Q: The target is RlmB, a 23S rRNA (guanosine-2'-O-)-methyltransferase from Pseudomonadota, and the binder is a 94-residue minibinder.

Target sequence: MSENIYGIHAVKSFLDRTPERIIEVFVLKGREDKRLQPLLNELHSLGVSVQFLNRQTLDNKANGEVHQGVIARVQLAKELNENDLDVILANKQNPFLLVLDGVTDPHNLGACLRTADAAGVDAVIVPKDKSAQLTSIARKVACGAAEVVPLIRVTNLARTLRDIQQNHNIWVVGTAGEATETIYQTKLTGALALVMGAEGDGMRRLTRECCDQLISIPMAGSVSSLNVSVATGVCLFEIVRQRLG

Starting binder sequence: SEEEELAHAKAERLINFALAQIADEGKGSTRTQMIQLLKALTAGAREARQFVDLRERFRQVIRRLLAKIAASDGEDTDDVRAAIQAAEDMIGEL

What is the site like?

A: On the target, the aromatic Trp171 and polar Gln213 lie in strands. Nearby loops carry the acidic Glu181 and Asp212 and the basic Lys187, while helices contribute Arg162, Gln165, Gln185 and Arg243. All structures and binding effects here are computed, not measured, and may be mistaken.

Q: What does Arg13Ile do in the binder's first helix?

A: Predicted affinity is lower than for the starting design. A long, positive side chain becomes a branched hydrophobic one, but neither design has a reliable pose, so no contact can be blamed.

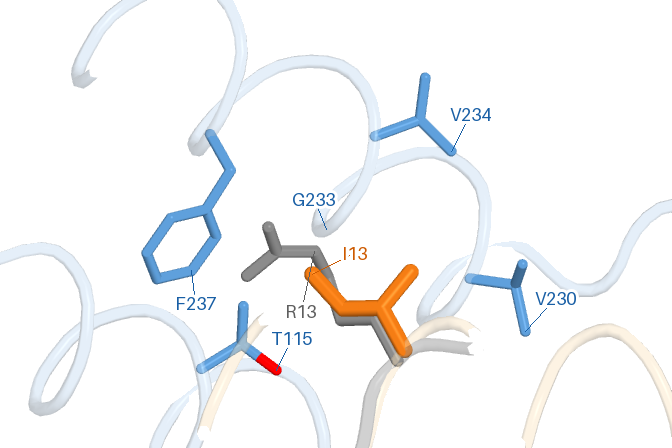
Arg13Ile, with the old binder laid onto the new pose, showing the old side chain in gray, the new in orange, and target residues including Val230, Val234 and Phe237 in blue. Dashes in these pictures mark polar contacts in a single prediction; some don't hold up in repeat predictions, and the text doesn't count them.

Q: And Leu6Asp, earlier in that helix?

A: This substitution is computed to be unfavorable against the start. Aspartate adds a charge and generally suits helices less than leucine, though with both poses uncertain, that is only a possible reason.

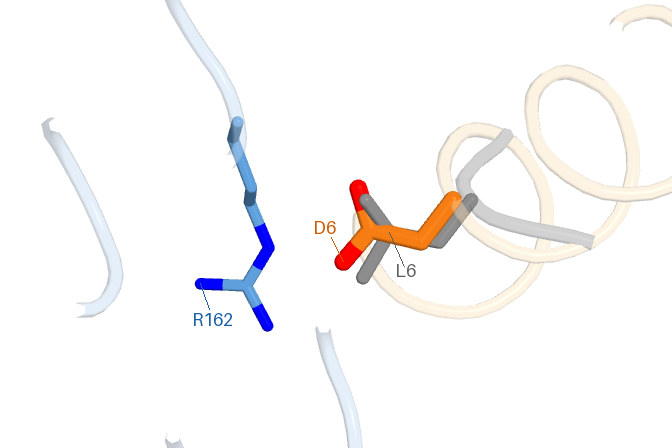
Leu6Asp beside target Arg162.

Q: What about Leu14Phe, also in the first helix?

A: The variant is expected to be a weaker binder than the start. The side chain stays hydrophobic but grows bulkier, and neither design is placed well enough to show why that matters.

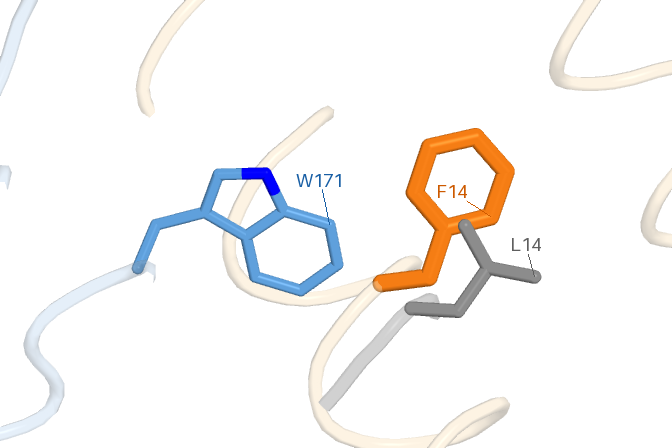
Leu14Phe beside target Trp171.

Q: How does Lys27Ile fare, in the loop after that helix?

A: Predicted affinity is lower, so the start remains the running best. A flexible, charged residue becomes hydrophobic, again without a dependable pose to interpret.

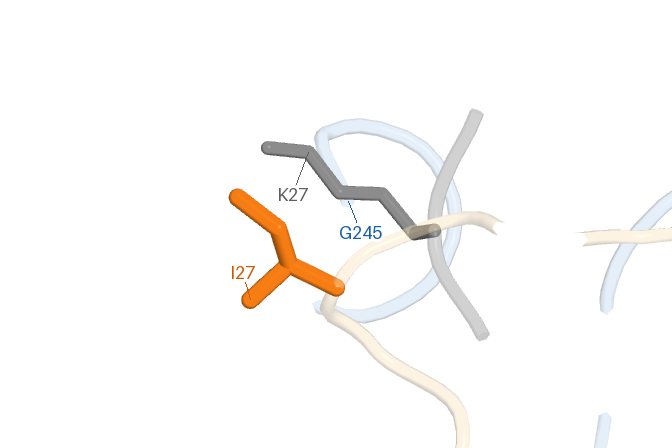
Lys27Ile near target Gly245, with the old binder laid onto the new pose.

Q: What happens with Arg13Tyr?

A: It is computed to be unfavorable relative to the start. An aromatic ring replaces the charge, and the binder's placement is uncertain both before and after.

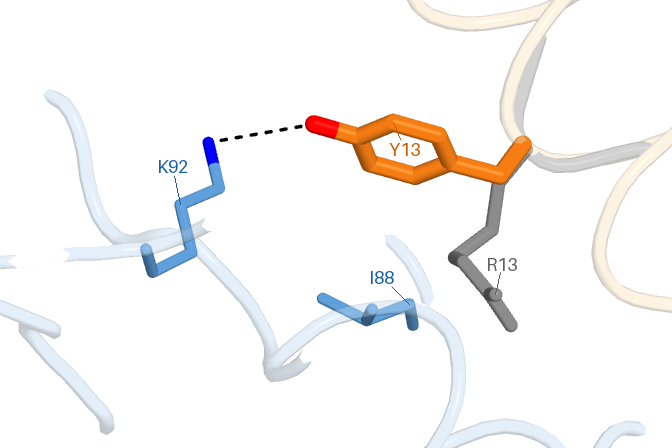
Arg13Tyr near target Ile88 and Lys92, with the old binder laid onto the new pose.

Q: And Phe17His, further along the first helix?

A: Predicted affinity is far higher, and this variant becomes the running best. The binder now has a well-defined pose, with its His17 resting against target Trp171. Histidine keeps a flat ring but is smaller and more polar than phenylalanine, which may suit the tryptophan's polar surroundings.

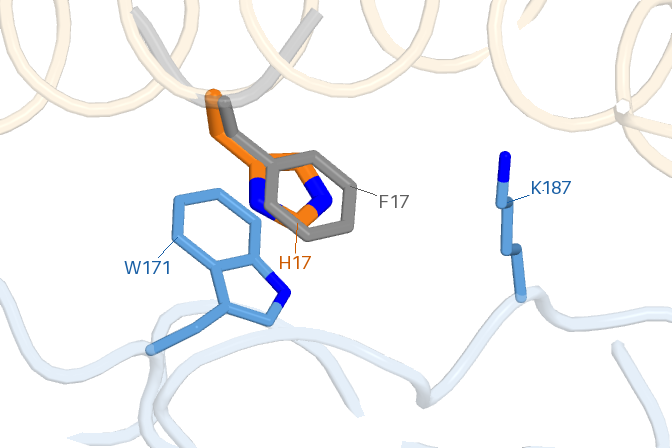
Phe17His with target Trp171 and Lys187.

Q: What does Arg13Tyr do with His17 in place?

A: This variant is expected to be a far weaker binder than the running best. Binder Arg13 lies against target Gln165 and forms a salt bridge with target Asp212; with tyrosine, the whole pose becomes uncertain. The likely cause is that a neutral ring cannot replace that charge pairing.

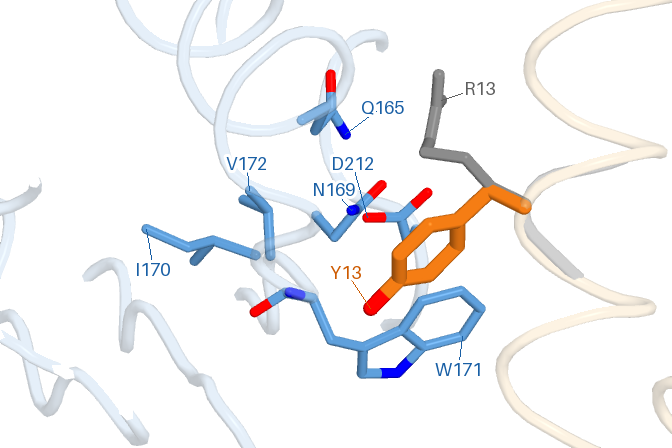
Arg13Tyr laid onto the earlier design's pose, near target Gln165, Trp171 and Asp212.

Q: What about Ala40Arg, in the binder's second helix?

A: It is computed to be favorable and is carried forward with His17. Alanine makes no lasting contact, whereas arginine forms a salt bridge with target Glu181 and leans on target Gln213. The longer side chain seems to reach surface that alanine leaves unused.

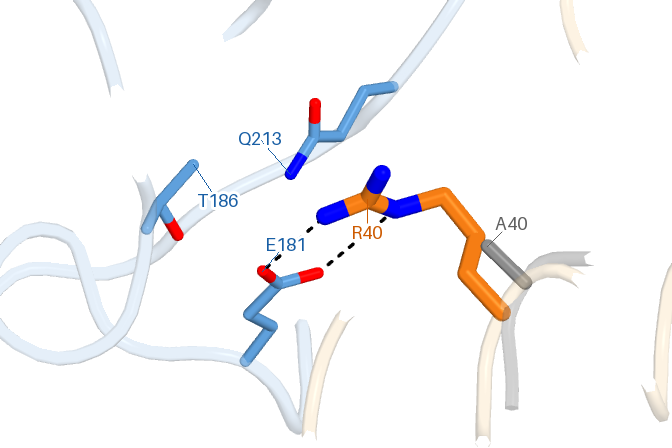
Ala40Arg with target Glu181, Thr186 and Gln213.

Q: And Gln33Arg, in the same helix?

A: Predicted affinity is far lower, so Gln33 stays. The glutamine sits against target Thr186 and Lys187. Arginine keeps those contacts and, on the target, also touches Gln185, hydrogen-bonds to the Tyr184 backbone and pairs with Glu238, but it comes close to the positive Arg241.

The interface shifts elsewhere too. Binder Leu14 leaves target Trp171, and binder Gln21 and Lys27 lose hydrogen bonds to target Lys187. In exchange, binder Asp24 gains hydrogen bonds to target Lys187 and Thr189, and binder Lys27 meets target Gly245. Repulsion and rearrangement plausibly outweigh the gains.

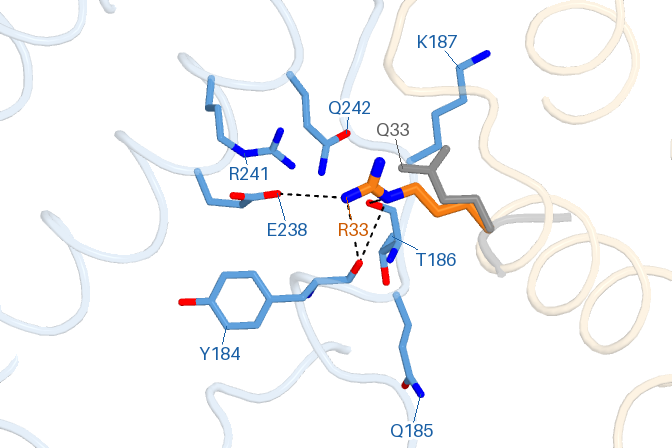
Gln33Arg with target Tyr184, Lys187, Glu238 and Arg241.

Q: How does Lys27Met fare in the binder's loop?

A: Predicted affinity is about the same, and lysine is retained. Methionine keeps the backbone hydrogen bond to target Lys187 but gives up lysine's contact with target Thr189 and its hydrogen bond to the backbone of target Arg243. Binder Ser29 also loses its hydrogen bond to target Lys187. Those interactions appear to add little on balance.

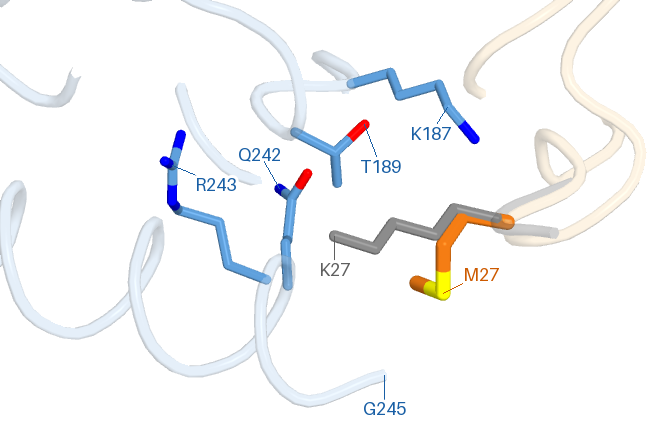
Lys27Met with target Lys187, Thr189 and Arg243.

Q: What does Arg40Phe do?

A: It is computed to be roughly neutral, so Arg40 stays. Phenylalanine loses the salt bridge to target Glu181, but still meets target Gln213 and reaches target Trp171. Binder Lys10 gains contact with target Asp212, and binder Lys27 trades contact with target Thr189 for a hydrogen bond to the backbone of target Leu244. Binder Gln33 leaves target Thr186. Aromatic packing may make up for the lost charge pair.

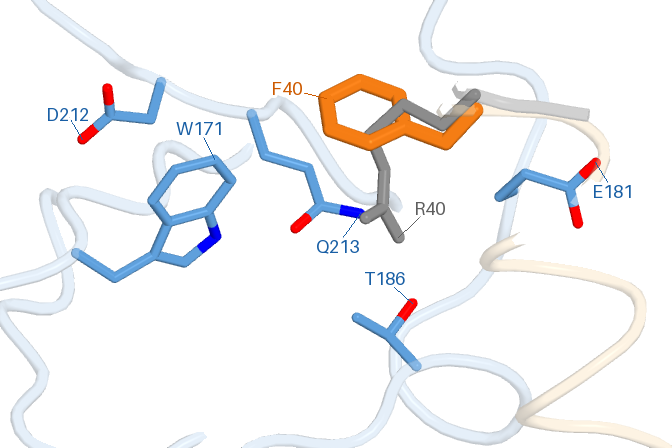
Arg40Phe with target Trp171, Glu181 and Gln213.

Q: And Gly28Pro, in the binder's loop?

A: The variant is expected to be a stronger binder and becomes the running best. Both glycine and proline only graze target Lys187, so contacts do not explain the gain. Proline restricts the backbone and might hold the loop in a shape suited to binding.

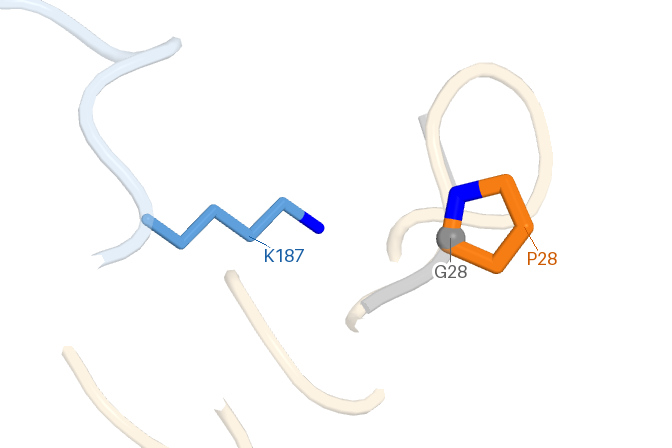
Gly28Pro beside target Lys187.

Q: What about Arg40Phe with Pro28 present?

A: Predicted affinity is essentially unchanged, and arginine is kept. Phenylalanine again exchanges the salt bridge with target Glu181 for contact with target Trp171, while staying against target Gln213. As before, binder Lys10 meets target Asp212 and binder Gln33 leaves target Thr186.

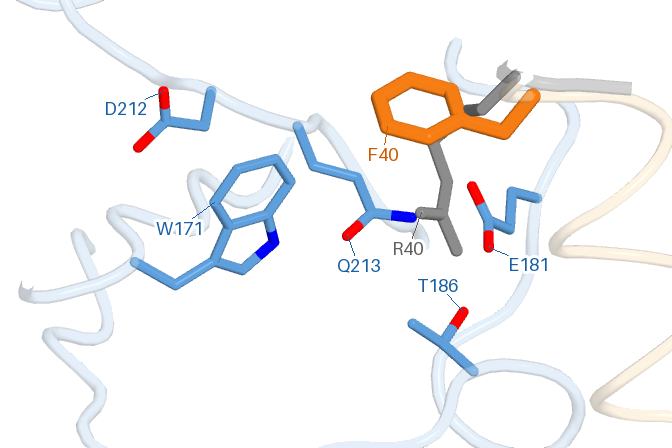
Arg40Phe with target Trp171, Glu181, Asp212 and Gln213.

Q: What happens with His17Lys?

A: It is expected to bind about as well as the running best, which keeps histidine. Lysine also lies against target Trp171 and adds a hydrogen bond to the backbone of target Thr189, while binder Lys27 loses contact with that threonine. A ring thus seems unnecessary here, and polarity may be what sets both residues apart from phenylalanine.

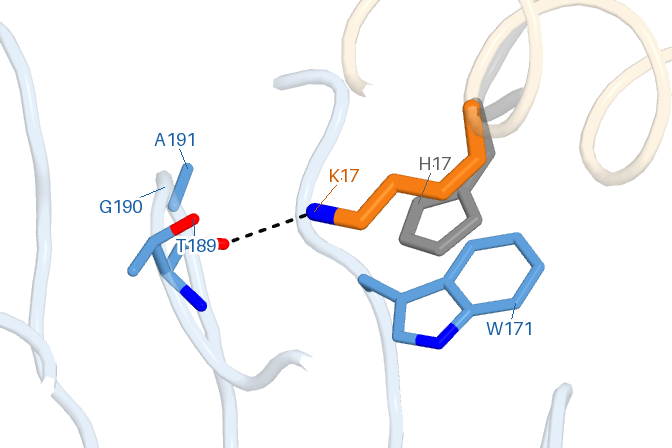
His17Lys with target Trp171 and Thr189.

Q: And Arg13Lys?

A: That substitution is computed to be strongly unfavorable. The pose in which binder Arg13 meets target Gln165 and Asp212 gives way to no reliable placement. Positive charge alone is apparently insufficient: arginine's longer reach and flat guanidinium group, well shaped for bonding to a carboxylate, probably matter.

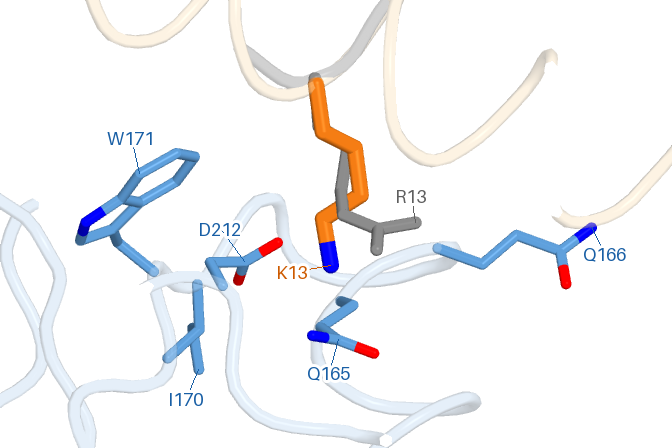
Arg13Lys laid onto the earlier design's pose, near target Gln165, Trp171 and Asp212.

Q: What does Gly92Ala do in the binder's fourth helix?

A: Predicted affinity hardly moves, and glycine stays. Alanine generally favors helices, but neither residue makes lasting contact with the target.

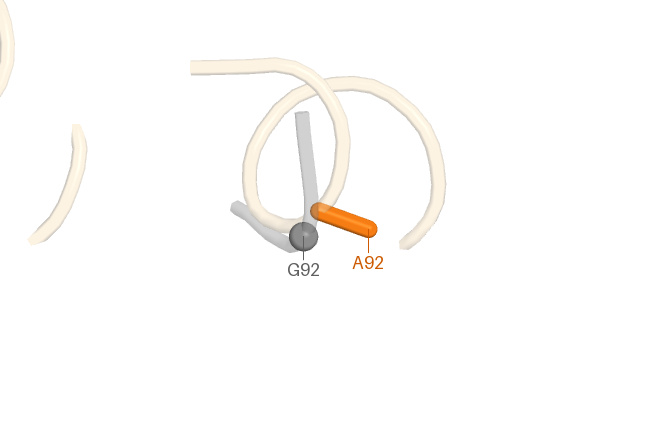
Gly92Ala, with no target residue close enough to draw.

Q: How does Lys27Arg fare?

A: It is computed to be about neutral and is not carried forward. Arginine reproduces lysine's interactions with the target: its backbone hydrogen-bonds to Lys187, it rests on Thr189 and Arg243, and it hydrogen-bonds to the Arg243 backbone. Unlike at position 13, the two residues seem interchangeable.

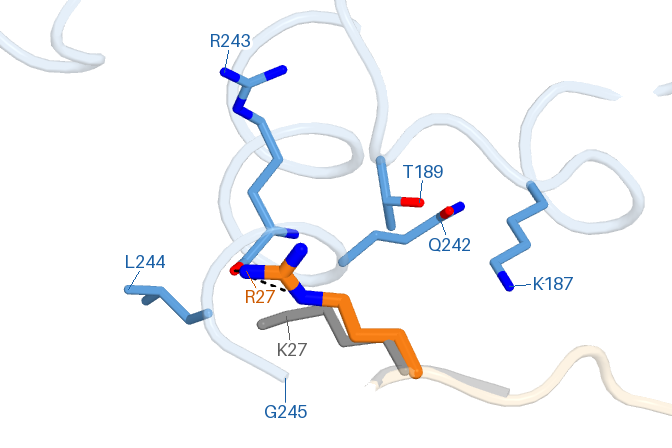
Lys27Arg with target Lys187, Thr189 and Arg243.

Q: Which design ranks best overall?

A: The one carrying Phe17His, Gly28Pro and Ala40Arg. Its predicted affinity is far higher than the start's, and its interface is modelled with confidence.

Its sequence is: SEEEELAHAKAERLINHALAQIADEGKPSTRTQMIQLLKRLTAGAREARQFVDLRERFRQVIRRLLAKIAASDGEDTDDVRAAIQAAEDMIGEL

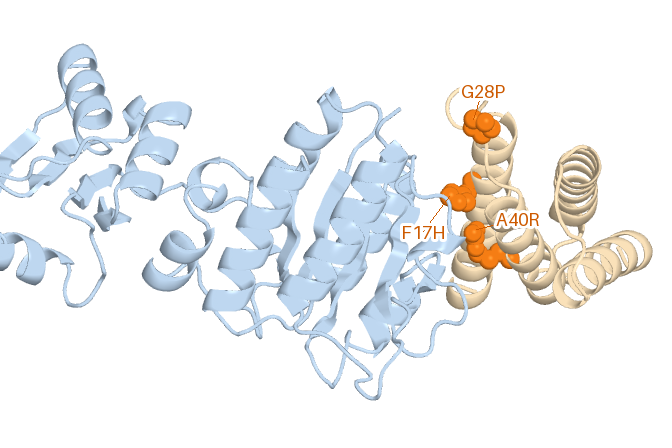
The whole final complex, with the target pale blue, the binder pale orange and the side chains that differ from the start as orange spheres.

Q: What does this target want from a binder?

A: In the binder's first helix, the predictions favor arginine at 13, paired with target Asp212, and a polar residue at 17, histidine or lysine, that joins Leu14 against target Trp171. In the second helix, they favor a large side chain at 40 beside target Gln213: either arginine reaching target Glu181 or phenylalanine reaching target Trp171.

Target Lys187 is surrounded by binder Gln21, Asp24, Ser29, Gln33 and the backbone of residue 27. Proline is favored at 28, while lysine, arginine and methionine, all long and flexible, do similarly at 27. Binder Leu6 on target Arg162, and binder Thr32 and Gln36 on target Gln185, fill out the interface.

The predictions argue most against replacing binder Arg13, even with lysine, and against arginine at 33, near target Arg241. They also disfavor aspartate at 6, phenylalanine at 14 and isoleucine at 27, though those comparisons rest on uncertain poses.